Client: The target is a SLAP domain-containing protein from Bacilli: MTQTLQFEAAWDKTIANKDREKIKQEFIRVKENLSKEEKIQFTTLGHAINHKGELLVTVLVHNTSNSDFTFHHDTIQYHANGELIAGHIFTIPRLVIEKETSIPWTFIFPKQQILKKEIPSNGVILINKTSISGGFPSSTTDR

The starting antibody Fv, numbered sequentially along each chain, is: VH: QVQLVQSGAEVKKPGSSVKVSCKASGGSFDIDAISWVRQAPGQGLEWMGSIDPKYGDTNYAQKFQGRVTITADESTSTAYMELSSLRSEDTAVYYCARRTAFAMDHWGQGTLVTVSS VL: DIQMTQSPSSVSASVGDRVTITCRASQGVNSFLNWYQQKPGKAPKLLIYAAKNLQSGVPSRFSGSGSGTDFTLTISSLQPEDFATYYCQQYYYGITFGQGTKVEIK

Computed backbone of the complex, before any changes:
Amino acid sequence: MTQTLQFEAAWDKTIANKDREKIKQEFIRVKENLSKEEKIQFTTLGHAINHKGELLVTVLVHNTSNSDFTFHHDTIQYHANGELIAGHIFTIPRLVIEKETSIPWTFIFPKQQILKKEIPSNGVILINKTSISGGFPSSTTDR
Amino acid sequence: QVQLVQSGAEVKKPGSSVKVSCKASGGSFDIDAISWVRQAPGQGLEWMGSIDPKYGDTNYAQKFQGRVTITADESTSTAYMELSSLRSEDTAVYYCARRTAFAMDHWGQGTLVTVSS
Amino acid sequence: DIQMTQSPSSVSASVGDRVTITCRASQGVNSFLNWYQQKPGKAPKLLIYAAKNLQSGVPSRFSGSGSGTDFTLTISSLQPEDFATYYCQQYYYGITFGQGTKVEIK
């Protein structure tokens, strides 16, 4: 399995070289230990609160499967220290993650979807497997 | 503050269709999904499908694929569930619920649909 | 589909009893597991979300635990208003409910 790193077009145009190199180094660090059993996996790169009080969680999204992946009505949760911190349902049609490709992304959790005042830095992203299980909602044979 | 109010009970003949409405009030018709869950008399809960009102995206349980259509109208903050080709075993209470990233935390009052000849 | 199996199907109990209901998933669901209470003629009411998080307004005698495939709802001291049917619900892969556990007065 040959995992590659890509940047979404808008990200690629705007990311500072310092941040690009940090992401490349983190990808190299983790790529050999990615699970072959999980189709979609996440490596947390960091988080921030913006001026609207929204929680921004930046991750590497790893598609280790043999098919393209898109977020469609997927429940995403941010957990830290065994606690649920935030959750949101995401549909991101412009983000297509090609087979065997990792890509950085920032999930933005609206203020009202944040359940804790204090946000630990060591959190993880969890996803329900509706999109991973072989199709998007338009398929009647999705398992 | 979110409240979900459903349309009234219906009596239908086999082979017909029913369309149940679910109007949200007391908040934004929002970034969360509206789900439809039914319960036949004396039976458990059965998820039928969901819609993301903002994007119009739907997700249906396999059992109901092809018979159920879920829609939403943002301008009236109303979701709809239409079930076609009704049979007697479709007699149930039909609930709408707001599904957040965490749970179905607000439920409508339910709509009894009776299918009898 | 992920099948959710609840045990027991019913329990007969007295006020003050500790009641434990289990829910087993046919495959792992991480912490994407909720518990609902339903009284006759009423819509379900959310009790526990993400396996162990108590919904606002739910009494602290309710607690949830577990992850993966095995989950437990506990009522530490049963009250008269707790006689109801309880459902687990997974949302890891699609949405499915357990068949329900009826808690009845002894």

Consultant: All the structures and changes in binding that follow are computed, not measured.

Client: Summarise the binding consequence of light-chain S31→I.

Consultant: Reduced binding is predicted, so the starting design stays. In CDR-L1, serine only grazes the target's H79, whereas isoleucine rests against it. Heavy-chain Y55 also gains target P93, but light-chain F32 loses target L126 and light-chain Y93 loses target K129. Those losses may outweigh the gains.

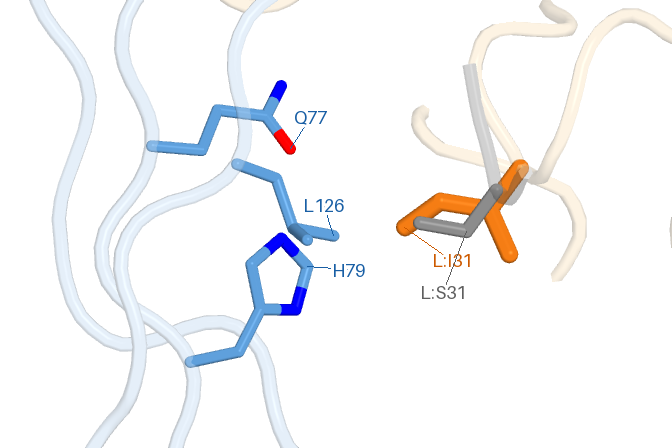
Light-chain S31→I near target Q77, H79 and L126, with the old side chain gray, the new one orange and target residues blue. Only one of the repeated predictions is pictured each time, with dashes for its possible hydrogen bonds; the text counts only contacts that most of the models share.

Client: Does heavy-chain A33→L help or hurt?

Consultant: It is predicted to help, and this becomes the best design so far. Alanine in CDR-H1 hardly reaches the target's H73 and I89, while leucine sits against both. The longer hydrophobic side chain probably fills spare room between the histidine ring and the isoleucine.

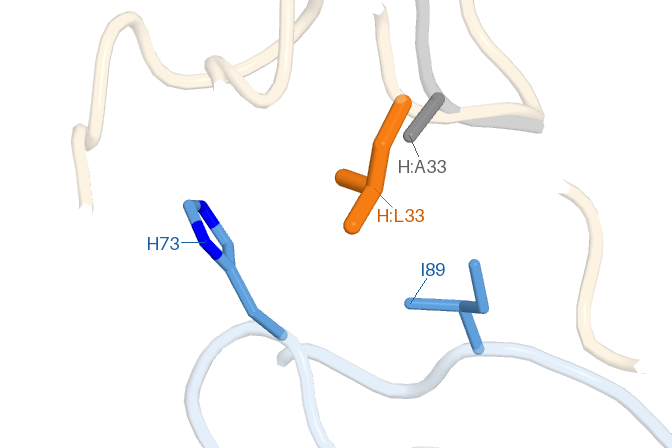
Heavy-chain A33→L with target H73 and I89.

Client: Characterise the binding outcome of heavy-chain N59→T with heavy-chain F102→W.

Consultant: Impaired binding is predicted. Position 59 in CDR-H2 trades a faint contact with target T130 for one with H73. In CDR-H3, F102 lies across target L84, A86, G87 and L115; tryptophan loses A86, though light-chain K52 gains contact with target G82. The larger ring may fit this nonpolar patch less well, but neither substitution is isolated.

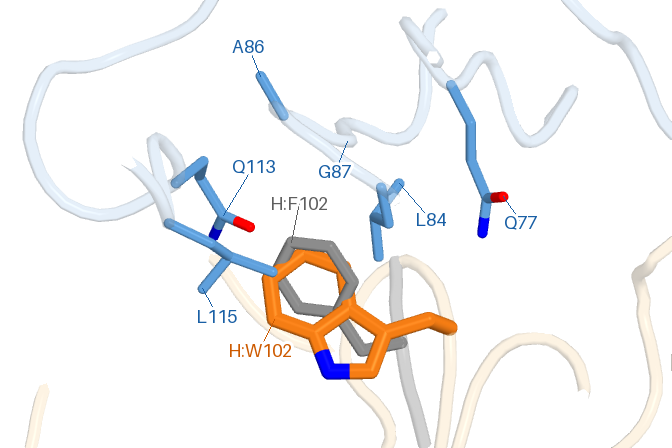
Heavy-chain F102→W with target L84, A86, G87 and L115.

Client: Is binding impaired by heavy-chain D30→S and T58→A together with light-chain Y91→D?

Consultant: Not at all; predicted binding is enhanced, and all three carry forward in the best design so far. Heavy-chain position 30 has no stable target contact either way, and position 58 gives up light touches on target H73 and P137. In CDR-L3, D91 loses tyrosine's hydrogen bond to target Q77 but keeps the backbone bond to N128. Heavy-chain D57 also loses its packing against target H73. These losses don't explain the gain, and no single substitution can be credited.

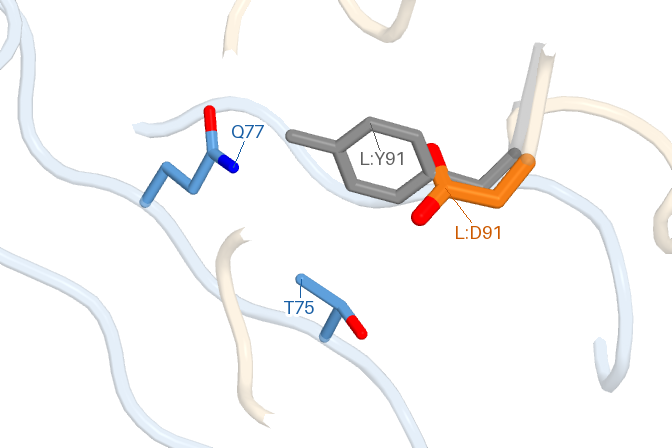
Light-chain Y91→D with target T75 and Q77.

Client: Summarise the binding consequence of light-chain S31→I on this updated design.

Consultant: Predicted binding is essentially unaltered, so serine stays. Isoleucine turns glancing contacts with target H79 and L126 into closer packing, this time without losses elsewhere. Even so, extra hydrophobic contact here brings no evident benefit.

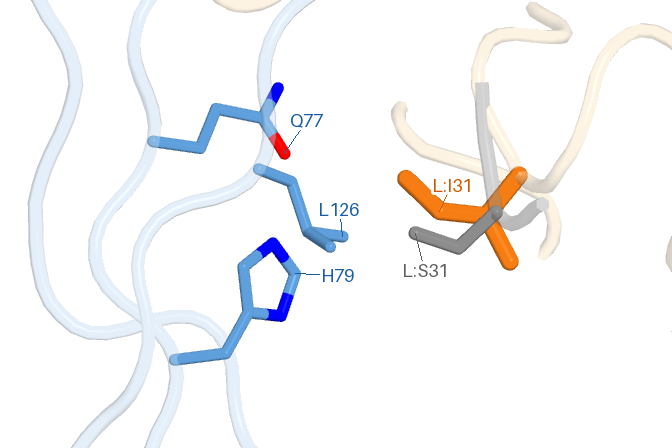
Light-chain S31→I on the updated design, with target Q77, H79 and L126.

Client: Does heavy-chain L33→I with light-chain D91→N help or hurt?

Consultant: It hurts in the prediction, and the antibody shifts on the target. Heavy-chain I33 keeps target I89 but loses H73, while light-chain N91 retains the backbone hydrogen bond to target N128. Isoleucine branches closer to the backbone than leucine and may span the site poorly, though removing the charge at 91 could also matter.

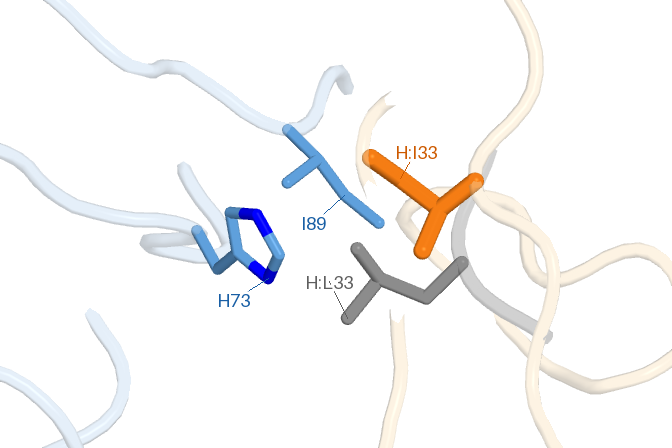
Heavy-chain L33→I with target H73 and I89.

Client: Characterise the binding outcome of heavy-chain N59→M with light-chain N53→W.

Consultant: Modelled binding is impaired. Heavy-chain M59 reaches target H72, H73 and T130, where asparagine has no lasting contact. In CDR-L2, N53 skims target L84 and K116, and tryptophan settles against K116. However, light-chain Y49 loses target L84 and L115, and light-chain K52 loses its hydrogen bond to the target's G82 backbone. The bulky ring may displace these neighbours, although the substitutions aren't separated.

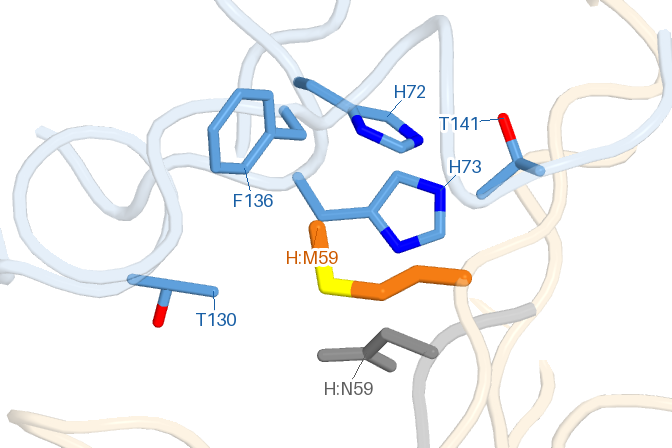
Heavy-chain N59→M with target H72, H73 and T130.

Client: Is binding impaired by heavy-chain M104→F?

Consultant: No, it is predicted to be roughly preserved, and methionine stays. Neither side chain at this CDR-H3 position makes steady contact with the target, which may be why the swap matters little. Heavy-chain N59 picks up target H73 without a clear benefit.

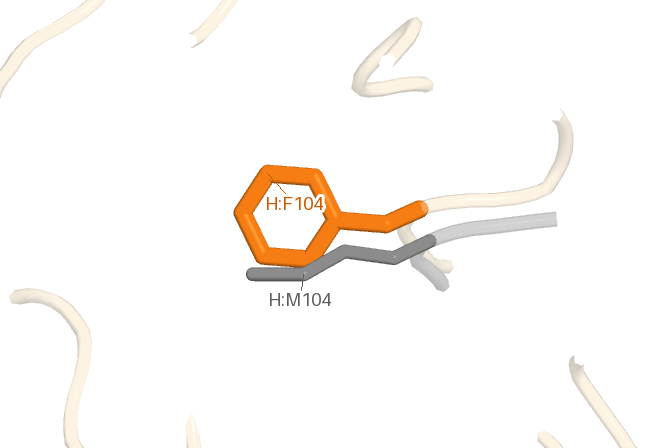
Heavy-chain M104→F, with no target residue close enough to be drawn.

Client: Summarise the binding consequence of light-chain Y92→L.

Consultant: Greatly reduced binding is predicted. Y92 in CDR-L3 lies against target N128 and K129 and forms a backbone-to-backbone hydrogen bond with K129. Leucine keeps these and adds backbone bonding with T130, while light-chain F32 loses target I127. The contacts hardly account for so large a drop; tyrosine's broad ring may give support that leucine cannot.

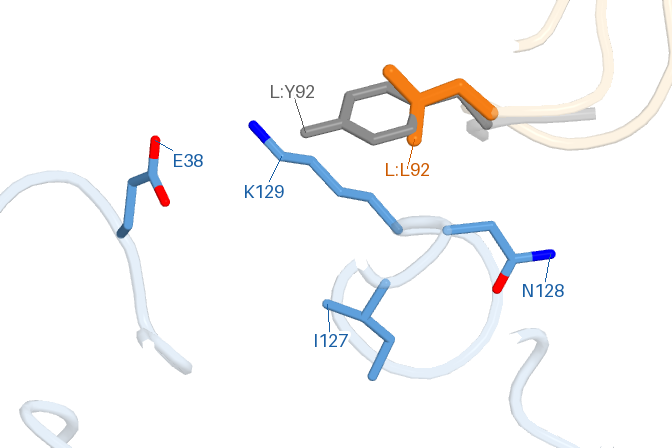
Light-chain Y92→L with target I127, N128 and K129.

Client: Does heavy-chain D32→N with heavy-chain R99→L help or hurt?

Consultant: Neither, by prediction, although the pose moves; the pair is not kept. Position 32 in CDR-H1 just brushes target Q113 either way. In CDR-H3, R99 is only marginally in contact with target T75, I89 and N128, and leucine retains just the touch on I89. Little may be at stake in such loose contacts, or the two effects may cancel.

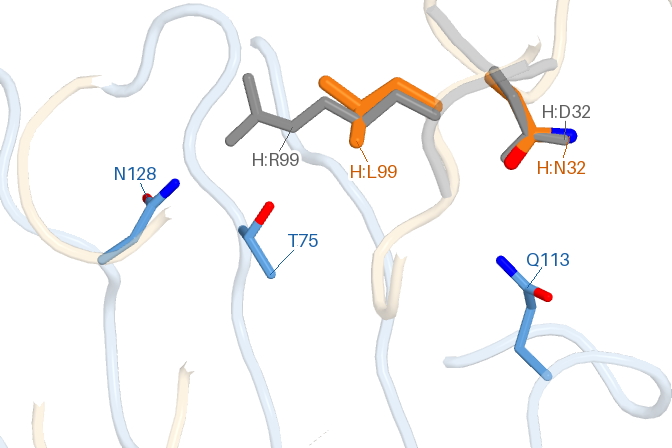
Heavy-chain R99→L and D32→N with target T75, Q113 and N128.

Client: Characterise the binding outcome of light-chain Y92→P.

Consultant: Severely impaired binding is predicted. Proline stays against target N128 but loses tyrosine's packing with K129, while backbone hydrogen bonds persist with K129 and form with T130. Proline also restricts the loop's shape, but since leucine fares badly too, losing the tyrosine side chain is the likelier shared cause.

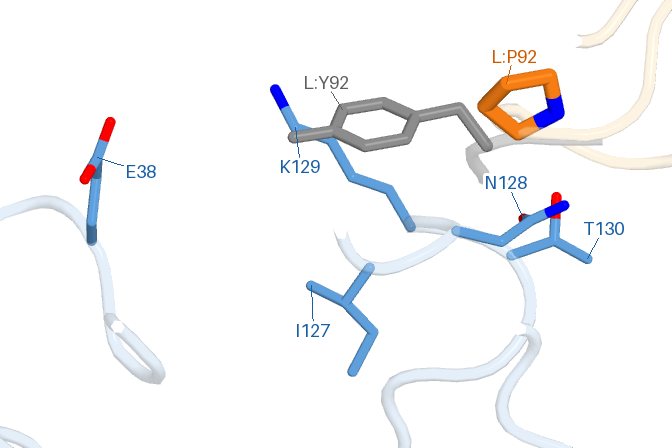
Light-chain Y92→P with target N128, K129 and T130.

Client: Is binding impaired by heavy-chain Y55→Q?

Consultant: No, modelled binding is about the same, and tyrosine stays. Both side chains lean on target T91 from CDR-H2. Glutamine seems long enough to cover this small polar residue, so an aromatic ring appears dispensable here.

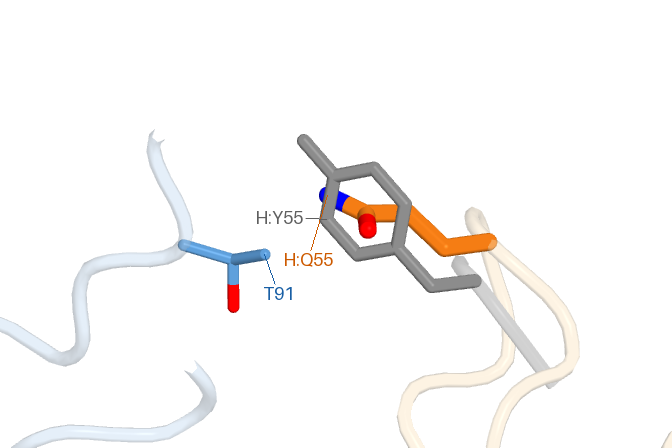
Heavy-chain Y55→Q with target T91.

Client: Summarise the binding consequence of heavy-chain L33→T with light-chain Y93→N.

Consultant: Reduced binding is predicted, with a shifted pose. Heavy-chain T33 keeps target H73 but loses I89. In CDR-L3, N93 meets target K129 as tyrosine does, and heavy-chain N59 gains target I132. Like isoleucine, threonine covers only part of leucine's site, which suggests that spanning it matters, though the light-chain substitution may contribute.

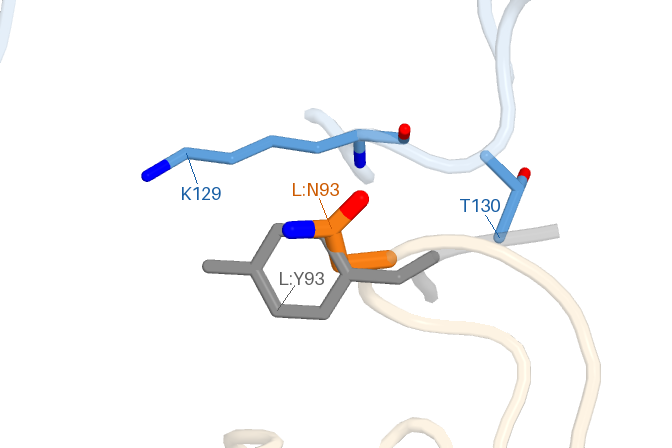
Light-chain Y93→N with target K129 and T130.

Client: Does heavy-chain T100→I with light-chain G94→H help or hurt?

Consultant: It is predicted to hurt. Heavy-chain position 100 in CDR-H3 remains at the fringe of target I89, so the added hydrophobic bulk finds no closer packing. Light-chain H94 in CDR-L3 loses glycine's faint contact with target T130. Such small contact changes don't explain the decline or show which substitution causes it.

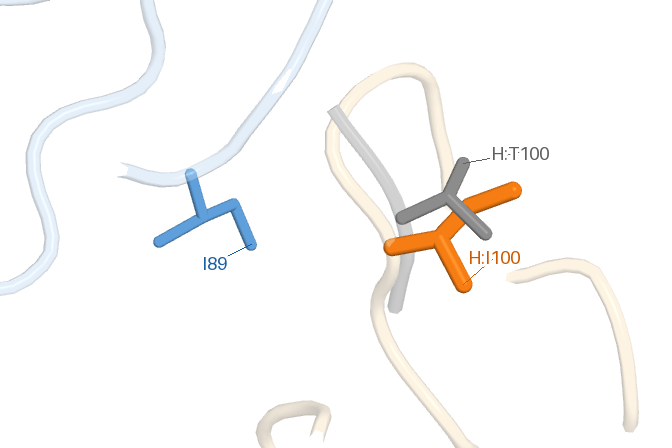
Heavy-chain T100→I with target I89.

Client: Characterise the binding outcome of heavy-chain F102→N.

Consultant: Predicted binding is impaired, and the antibody repositions. Asparagine keeps target L84 but loses A86, G87 and L115. Heavy-chain D52 gains a hydrogen bond to target H73, and heavy-chain Y55 and D57 move against that histidine, with D57 losing its packing on target H72. These gains apparently cannot make up for a small polar side chain leaving the nonpolar patch uncovered.

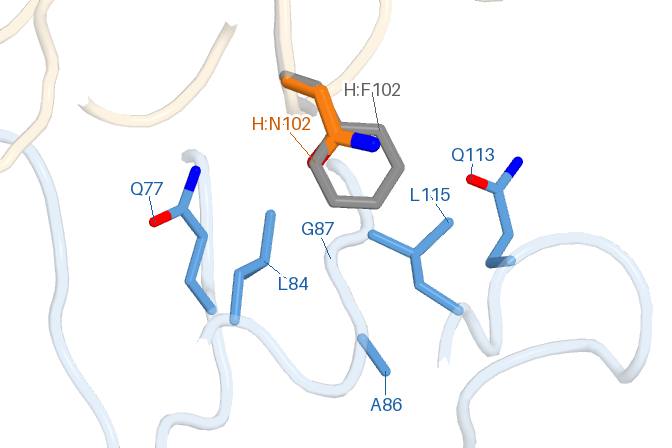
Heavy-chain F102→N with target L84, A86, G87 and L115.

Client: Is binding impaired by light-chain G94→N?

Consultant: No, it is expected to be largely preserved, and glycine stays. Glycine grazes target T130, and asparagine extends that light contact to S131 and S133. A small polar side chain seems tolerated beside these hydroxyl-bearing residues, but it gains no firm hold.

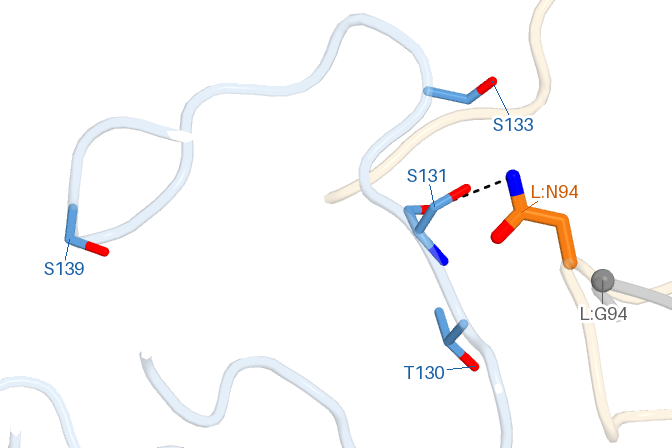
Light-chain G94→N with target T130, S131 and S133.

Client: Summarise the binding consequence of heavy-chain D32→N with heavy-chain A103→G.

Consultant: Enhanced binding is predicted, and both are kept. N32 hydrogen-bonds to target Q113, which aspartate scarcely reaches; its amide can both donate and accept such bonds. Position 103 has no steady target contact either way, but glycine may let CDR-H3 settle differently: heavy-chain R99 gains target I89 and heavy-chain F102 gains target Q113, while heavy-chain A101 loses its backbone hydrogen bond to target Q77. D32→N gave neither that Q113 bond nor a gain alongside R99→L, so the credit belongs to the pair.

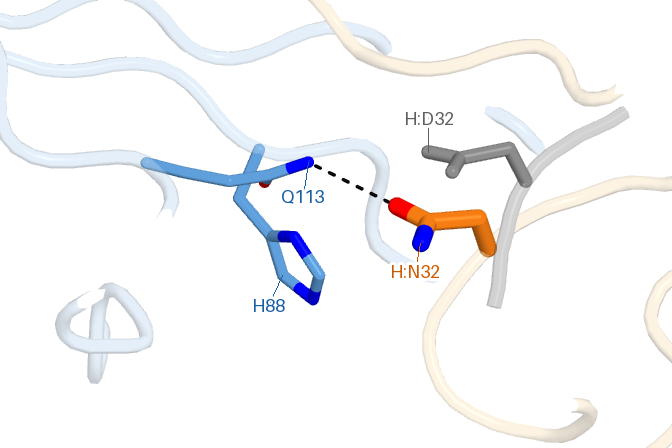
Heavy-chain D32→N with target H88 and Q113.

Client: Which design is best overall?

Consultant: That last variant, which is predicted to bind far better than the start, with a confidently modelled interface. It carries heavy-chain D30→S, D32→N, A33→L, T58→A and A103→G, plus light-chain Y91→D.

Its sequence is: VH: QVQLVQSGAEVKKPGSSVKVSCKASGGSFSINLISWVRQAPGQGLEWMGSIDPKYGDANYAQKFQGRVTITADESTSTAYMELSSLRSEDTAVYYCARRTAFGMDHWGQGTLVTVSS VL: DIQMTQSPSSVSASVGDRVTITCRASQGVNSFLNWYQQKPGKAPKLLIYAAKNLQSGVPSRFSGSGSGTDFTLTISSLQPEDFATYYCQQDYYGITFGQGTKVEIK

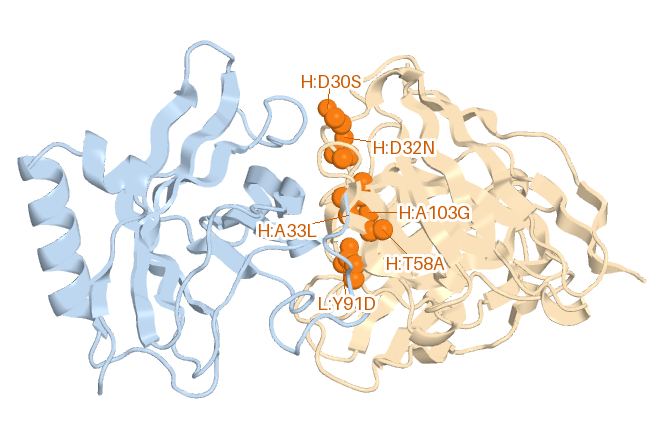
The final complex, with the target pale blue, the binder pale orange and the side chains that differ from the start as orange spheres.

Client: What does this target want from a binder?

Consultant: The predictions favor tyrosine at light-chain 92 against target N128 and K129, phenylalanine at heavy-chain 102 over the target's L84, A86, G87 and L115, and leucine at heavy-chain 33 bridging target H73 and I89. They also favor heavy-chain N32 bonding to target Q113, paired with glycine at heavy-chain 103.

Around these, the modelled interface uses light-chain F32 against target Q77 and L126 to N128, light-chain Y49 against target L84 and L115, and hydrogen bonds from light-chain K52 to target G82 and from heavy-chain D52 and D57 to target T91, H72 and H73. Heavy-chain 55 tolerates glutamine, heavy-chain 104 phenylalanine and light-chain 94 asparagine.

The predictions argue most strongly against leucine or proline at light-chain 92. They also disfavor asparagine at heavy-chain 102 and, less certainly because they come paired with other substitutions, tryptophan there and isoleucine or threonine at heavy-chain 33. Added bulk at light-chain 31 or 53 brings no predicted gain in these variants, and new contacts there can come at the expense of established ones.